Student: A phenylalanine sits on a helix of this target, close to the edge of a beta sheet. How does the minibinder meet it?

The target, a 2'-5' RNA ligase family protein from Rossellomorea, is: MYAVVAVFNPELERAIIEVWDELKEKEISAYASQVRDRRPHITLGDVQQLDPVRFSQDFVHYYRNHPPIEVRLASIGSFIHTGILYYSPVLSEELTALHRDFHKQFLPPDGNESSLYRPGRWIPHCTIANRLSTDEQLKAFKLVKDREIPQGTIAGLSLLDLRLPGEAPEIATVSFA

The 63-residue starting design is: MSEDELKLKEKVEKRNPYFKLSKVGDTPFVEVTQEFPGEEKKEILDLAEELFKEVLEFYEKNS

Predicted starting complex, target first:
Amino acid sequence: MYAVVAVFNPELERAIIEVWDELKEKEISAYASQVRDRRPHITLGDVQQLDPVRFSQDFVHYYRNHPPIEVRLASIGSFIHTGILYYSPVLSEELTALHRDFHKQFLPPDGNESSLYRPGRWIPHCTIANRLSTDEQLKAFKLVKDREIPQGTIAGLSLLDLRLPGEAPEIATVSFA
Amino acid sequence: MSEDELKLKEKVEKRNPYFKLSKVGDTPFVEVTQEFPGEEKKEILDLAEELFKEVLEFYEKNS
Repeated sequence: MYAVVAVFNPELERAIIEVWDELKEKEISAYASQVRDRRPHITLGDVQQLDPVRFSQDFVHYYRNHPPIEVRLASIGSFIHTGILYYSPVLSEELTALHRDFHKQFLPPDGNESSLYRPGRWIPHCTIANRLSTDEQLKAFKLVKDREIPQGTIAGLSLLDLRLPGEAPEIATVSFA
Repeated sequence: MSEDELKLKEKVEKRNPYFKLSKVGDTPFVEVTQEFPGEEKKEILDLAEELFKEVLEFYEKNS
């Protein structure tokens, strides 16, 4: 499995990492430590198989001149029964277009049951924590709701290799300009 | 158009606050806007926290 993710400018990335670190310090969640070198992101799509060399070349070429996208993580959500708490971005025209165009160009319809990433079903999110009990979700919500809203830009895209547990190496990255 | 009117338009266009309980496929989800305009923001967020709790407890009891 591979994923394409939107990544943030350094300031926004640090703001999310600070939230992750506080949750770990308060023994609410170790989400940041579950994957080596985990970075805050919004997933645009996933795919079971691709040609990583060909895909990476096309991916970088297509996006190398894409402008940064302003993003405000203005809402807090939960996928109920999953133990996932997340930030939801303001879904701007630019963010919507990025997701739609990505699927059109790189991930045609294929019967993949990952419904959260498909056009028309996408619930865009940046994970705060996972594997939370109900009580842990409430503690995390209380901690997060009074913080300043994380905001900045989507500064690029990365292709992640998700084939091994606990690892998500970036096999291709493109910076927006 | 005044500078104040332009700033108001930009503020309104950035976010429509909401509390949402919905589904995608078979997965229920709840979302709460953290940014509410006005002087009652804190009170509204406290209410939203209580509603968030009730939603999570409801689904836990009925899982």

Tutor: That is target Phe141, touched by binder Val32, Glu49 and Phe52. The binder's second strand pairs with the target's sheet, while its second helix lies along the target's helix. All structures here are computed models, and the binding outcomes are predicted from them rather than measured.

Student: What does F36I do to this design?

Tutor: Binder Phe36 lies in a loop and has no consistent contact with the target. The variant ranks lower. Isoleucine makes no lasting contact either, and hydrogen bonds from binder Glu31 and Thr33 to target Ser88 and Ser75 disappear, suggesting an indirect effect on the adjoining strand. The start remains the working design.

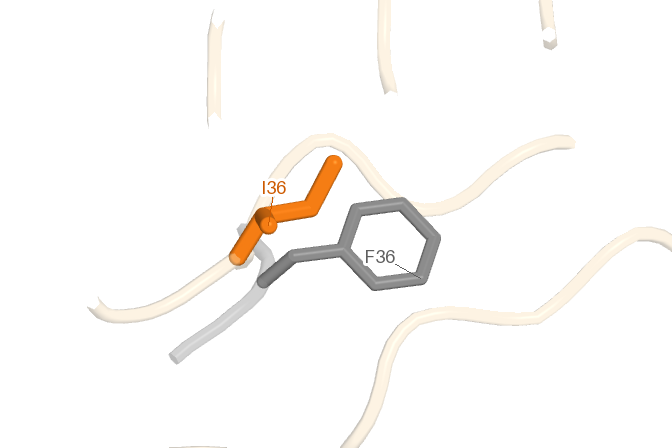
F36I is shown with the old side chain gray and the new one orange; target residues, blue in close-ups, are too distant to appear. Each close-up shows one of several predicted models, with close polar atoms joined by dashes; the text follows the consensus of the predictions, so the two can differ.

Student: And F29Y, on the second strand?

Tutor: Binder Phe29 rests against target Phe79 and Ile123. Tyrosine is predicted to weaken binding. It keeps both partners, so the contacts don't explain the drop, though its hydroxyl may be poorly accommodated among nonpolar groups. Phenylalanine stays.

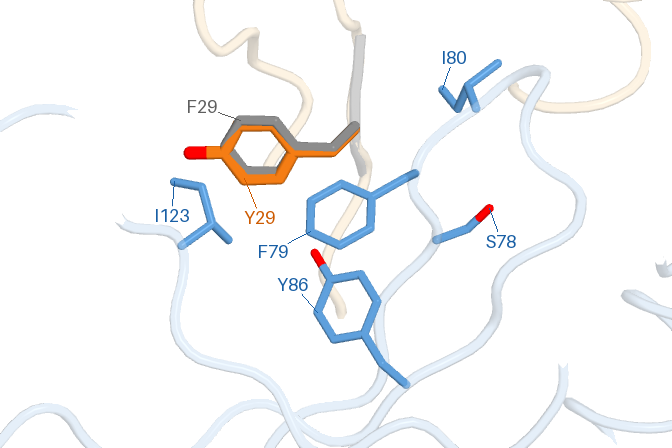
F29Y appears with target Phe79, Tyr86 and Ile123.

Student: What about F52R, on the second helix?

Tutor: Binder Phe52 touches target Ser78, Leu85, Leu138 and Phe141. The variant outperforms the working design in silico and replaces it. Arginine still lies against Phe141, and it hydrogen-bonds to target Ser78 and Gln137, including the latter's backbone. A slender, flexible chain may fit this partly polar spot better than a rigid ring.

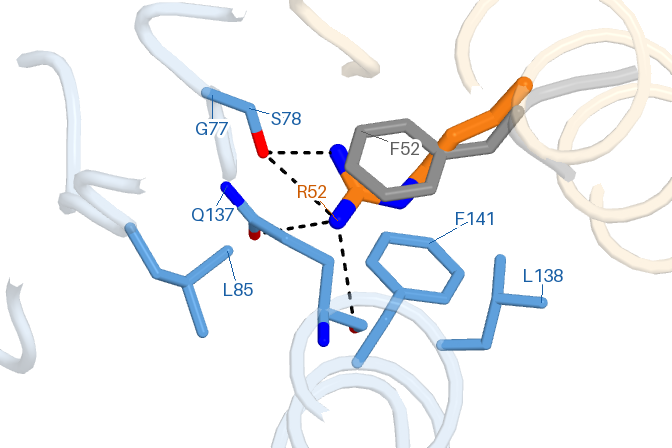
F52R is shown among target Ser78, Leu85, Gln137, Leu138 and Phe141.

Student: With Arg52 in the binder, how does V32E fare?

Tutor: Binder Val32 pairs its backbone with target Ile76 and sets its side chain against Phe141. Glutamate is predicted to impair binding severely and is dropped. The model cannot place this variant reliably, so its contacts are unknown. Burying a negative charge beside a nonpolar ring is a likely cost.

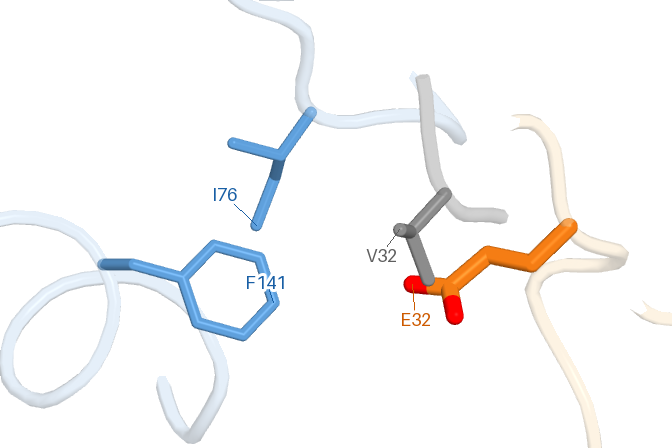
V32E is laid onto the earlier design's pose, beside target Ile76 and Phe141.

Student: What happens with V30T, on the same strand?

Tutor: Binder Val30 shares a backbone hydrogen bond with target Ser78 and touches Ile80. This variant ranks far lower, so valine stays. Again, no trustworthy bound arrangement emerges. Threonine has nearly valine's shape but trades a methyl for a hydroxyl, which suggests that polarity is the problem, either at the interface or within the binder's fold.

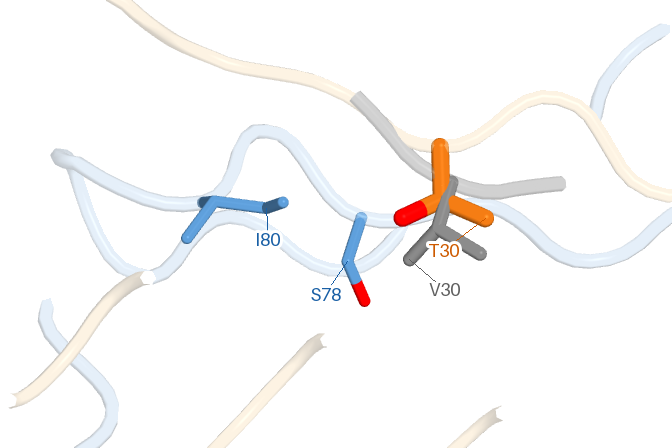
V30T is overlaid on the earlier design's pose, with target Ser78 and Ile80.

Student: And I44Q?

Tutor: Ile44, on the binder's second helix, has no regular partner on the target. The substitution is predicted to improve binding and joins the working design. Glutamine has no such partner either, but contacts shift elsewhere. Binder Glu35, Leu45 and Glu49 gain packing against target Ala74, Lys145 and Lys142, respectively. Binder Tyr18 and Glu31 lose hydrogen bonds to target serines, and Val30 leaves target Ile80. The binder may settle differently, but these exchanges give no clear cause.

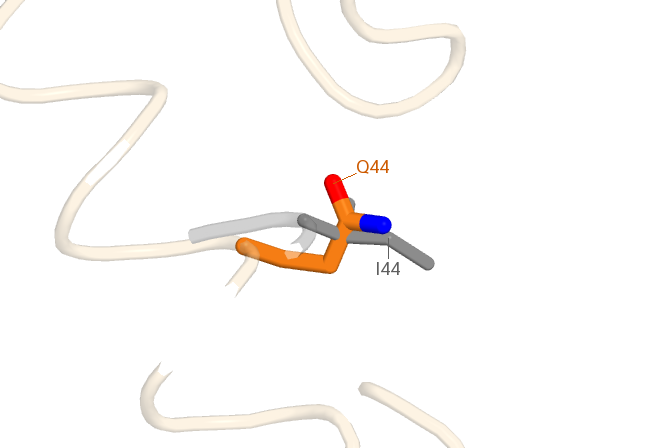
I44Q is shown with no target residue near enough to draw.

Student: How does R52L compare with that design?

Tutor: Binder Arg52 now hydrogen-bonds to target Ser78 and leans on Phe141. Leucine ranks about level, so arginine is retained. Leucine touches target Leu138 and Phe141, while binder Ala48 and Val55 pick up contacts with target Phe141 and Ile80. Nonpolar packing can apparently stand in for the hydrogen bond, so a positive charge seems unnecessary here.

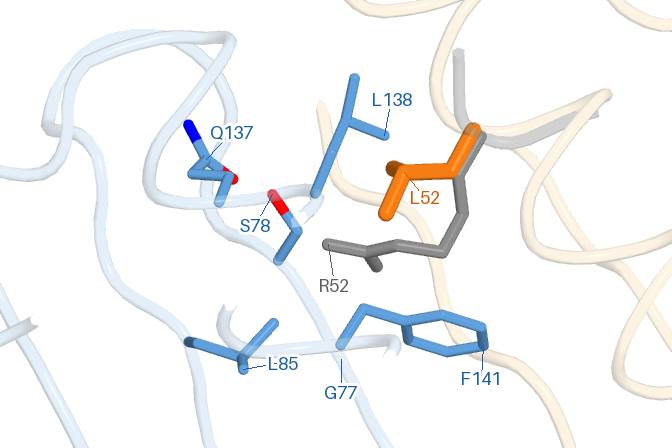
R52L appears with target Ser78, Gln137, Leu138 and Phe141.

Student: What does V32I do?

Tutor: Binder Val32 still meets the target at the Ile76 backbone and the Phe141 ring. Predicted binding is essentially unchanged, and valine stays. Isoleucine preserves both interactions, probably because it too is nonpolar and beta-branched, a shape well suited to strands.

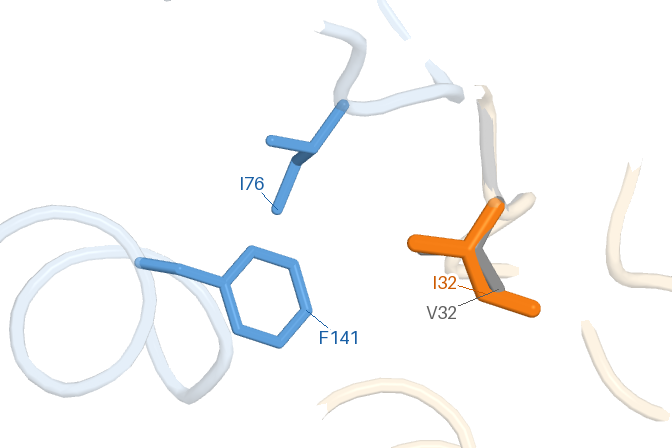
V32I is shown beside target Ile76 and Phe141.

Student: And Y59F, near the end of the second helix?

Tutor: Binder Tyr59 lies against target Ile80 and His81. The variant performs about equally in silico and is not carried forward. Phenylalanine touches the same residues, suggesting that the ring supplies the contact and the hydroxyl adds little.

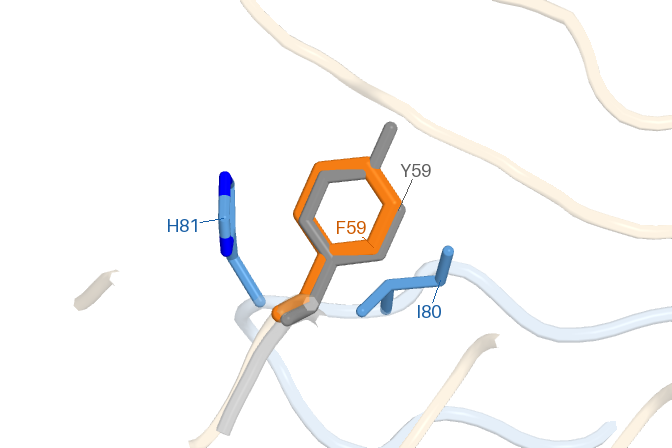
Y59F is drawn with target Ile80 and His81.

Student: How about R52W?

Tutor: This replaces the binder arginine that reaches target Ser78 and Phe141. The variant underperforms in silico, so arginine remains. Tryptophan spreads across target Ile76, Gly77, Ser78, Leu85 and Phe141, but lacks the Ser78 hydrogen bond. Leucine lacks that bond too, without penalty, so a likelier explanation is that bulky aromatic rings fit awkwardly here. Touching more of the target need not mean fitting it better.

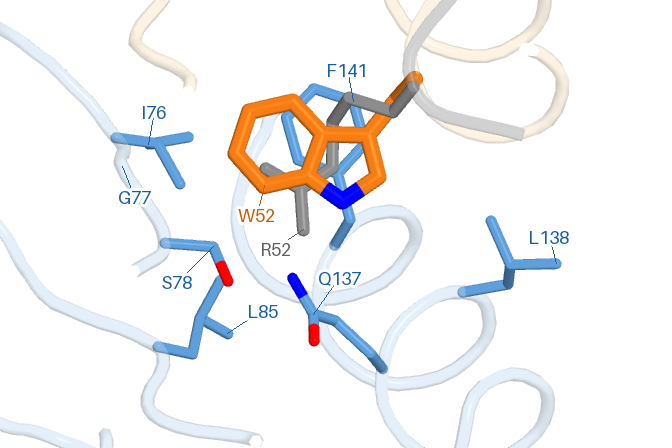
R52W is shown among target Ile76, Gly77, Ser78, Leu85 and Phe141.

Student: What comes of V32Y?

Tutor: Binder Val32 combines strand pairing at target Ile76 with side-chain contact at Phe141. Tyrosine is predicted to weaken binding and is set aside. The pairing survives, but the Phe141 contact goes, as do hydrogen bonds from binder Gln34 to the backbone of target Lys145 and Arg147. The ring is probably too large for a space that accepts valine or isoleucine.

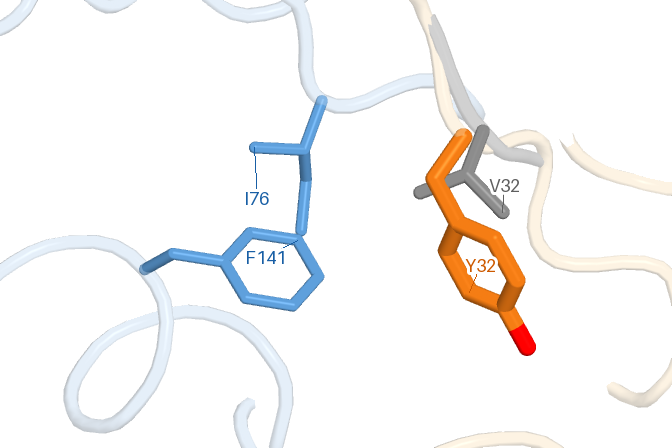
V32Y appears next to target Ile76 and Phe141.

Student: And E35D, in the loop after that strand?

Tutor: Binder Glu35 forms a salt bridge with target Arg72 and touches Ala74 and Ile149. The variant ranks about the same, leaving glutamate in place. The shorter aspartate loses Ile149 but keeps Ala74 and the salt bridge, so either acid seems to have enough reach.

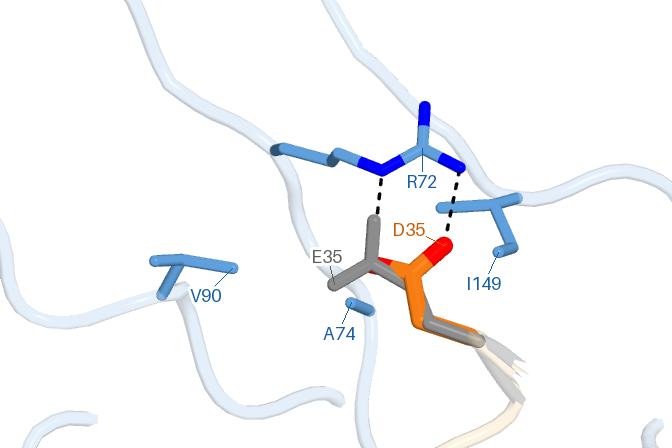
E35D is shown with target Arg72, Ala74 and Ile149.

Student: What does E31N change?

Tutor: Glu31, on the binder's pairing strand, touches target Gly77 and Tyr86 and hydrogen-bonds to the latter. Asparagine is predicted neither to improve nor to impair binding, so glutamate stays. The amide gives up Gly77 but retains both interactions with Tyr86, suggesting that a neutral hydrogen-bonding group suffices.

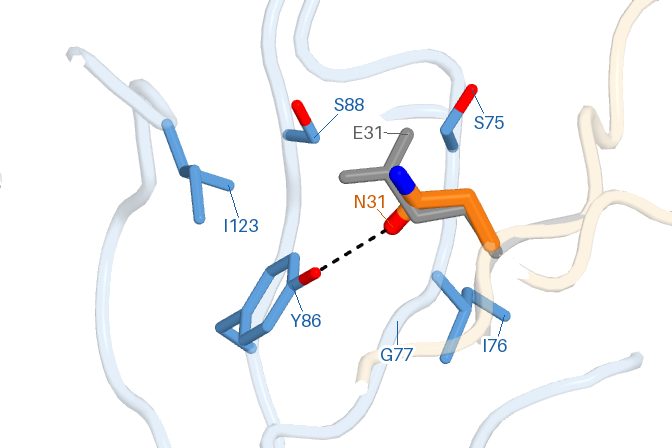
E31N is drawn with target Gly77, Tyr86 and Ser88.

Student: How does Q34R fare?

Tutor: Gln34, in the binder's loop, pairs with the backbone of target Ala74, rests against Ile76 and Ile149, and hydrogen-bonds to the backbone of Lys145 and Arg147. The variant roughly ties in silico, and glutamine is kept. Arginine preserves all these interactions and bonds further to the Ala74 backbone. Both side chains offer a nonpolar stem ending in hydrogen-bond donors, which may explain the tie.

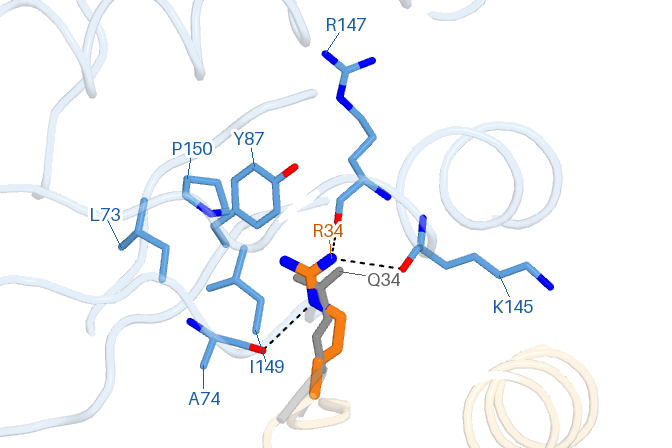
Q34R appears among target Ala74, Lys145, Arg147 and Ile149.

Student: And L45I, on the second helix?

Tutor: Binder Leu45 lies against target Lys145. Predicted binding holds steady, so leucine remains. Isoleucine keeps that contact and also reaches target Phe141. Binder Lys42 gains a salt bridge with target Asp146, but like charges also draw together, and binder Gln34 and Glu49 lose contact with target Arg147 and Lys142. The gains and losses may cancel.

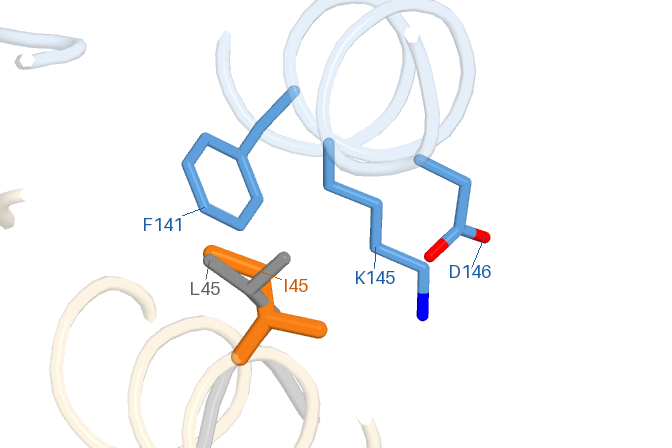
L45I is shown with target Phe141, Lys145 and Asp146.

Student: What does F36I do now that the binder carries I44Q/F52R?

Tutor: Binder Phe36 still makes no consistent target contact. Here the substitution is predicted to strengthen binding, and it enters the working design. Isoleucine likewise has no steady partner, while neighboring Glu35 gains packing against target Arg72 and binder Lys42 approaches the like charge of target Lys145. These contacts don't settle the cause. Since the same substitution ranks lower in the starting design, its effect seems to depend on the surrounding sequence, perhaps through how the loop sits against the binder's helix.

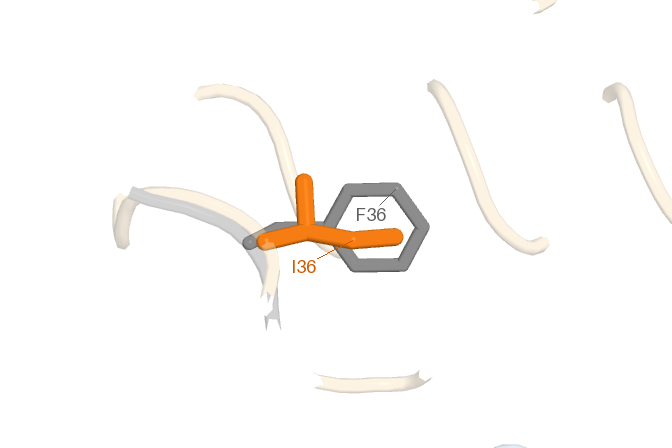
F36I is shown without target residues, as none lies close enough.

Student: Which design ranks highest overall?

Tutor: The one carrying F36I/I44Q/F52R, which ranks far higher than the start and has a confidently predicted interface. Its sequence is: MSEDELKLKEKVEKRNPYFKLSKVGDTPFVEVTQEIPGEEKKEQLDLAEELRKEVLEFYEKNS

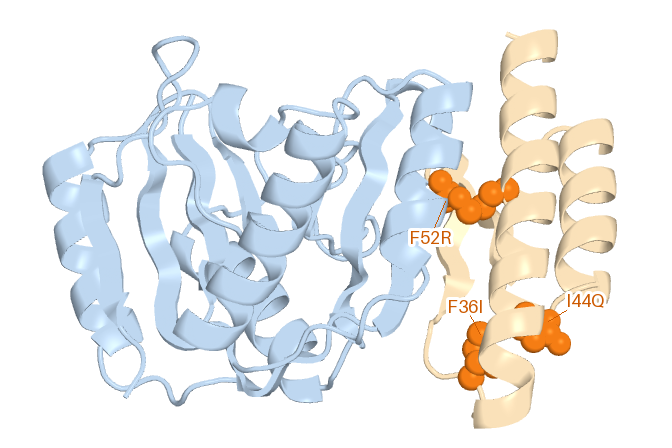
The whole final complex shows the target in pale blue and the binder in pale orange, with the side chains changed by F36I/I44Q/F52R as orange spheres.

Student: So what does this target want from a binder?

Tutor: The predictions favor a strand that extends the target's sheet, with binder Pro28, Val30, Val32 and Gln34 pairing with the backbone of target Ile80, Ser78, Ile76 and Ala74. Along it, they favor phenylalanine at 29, valine at 30, and valine or isoleucine at 32, facing target Phe141. The binder's polar positions allow some choice: glutamate or asparagine at 31, a long hydrogen-bond donor at 34, and either acid at 35, opposite target Arg72.

On the binder's helix, the predictions favor arginine or leucine at 52 and accept tyrosine or phenylalanine at 59. In the modeled complex, binder Leu56 covers target Ile80 and Leu138, while binder Asp46 and Glu49 form salt bridges with the target's Lys142 and Lys145 patch, though no variant tests those positions. Away from direct contact, glutamine is favored at binder position 44, and isoleucine at 36 in the company of I44Q/F52R.

The predictions argue against an added hydroxyl at binder position 29, bulky aromatic rings at 32 or 52 and, most strongly, a polar threonine at 30 or a negative charge at 32.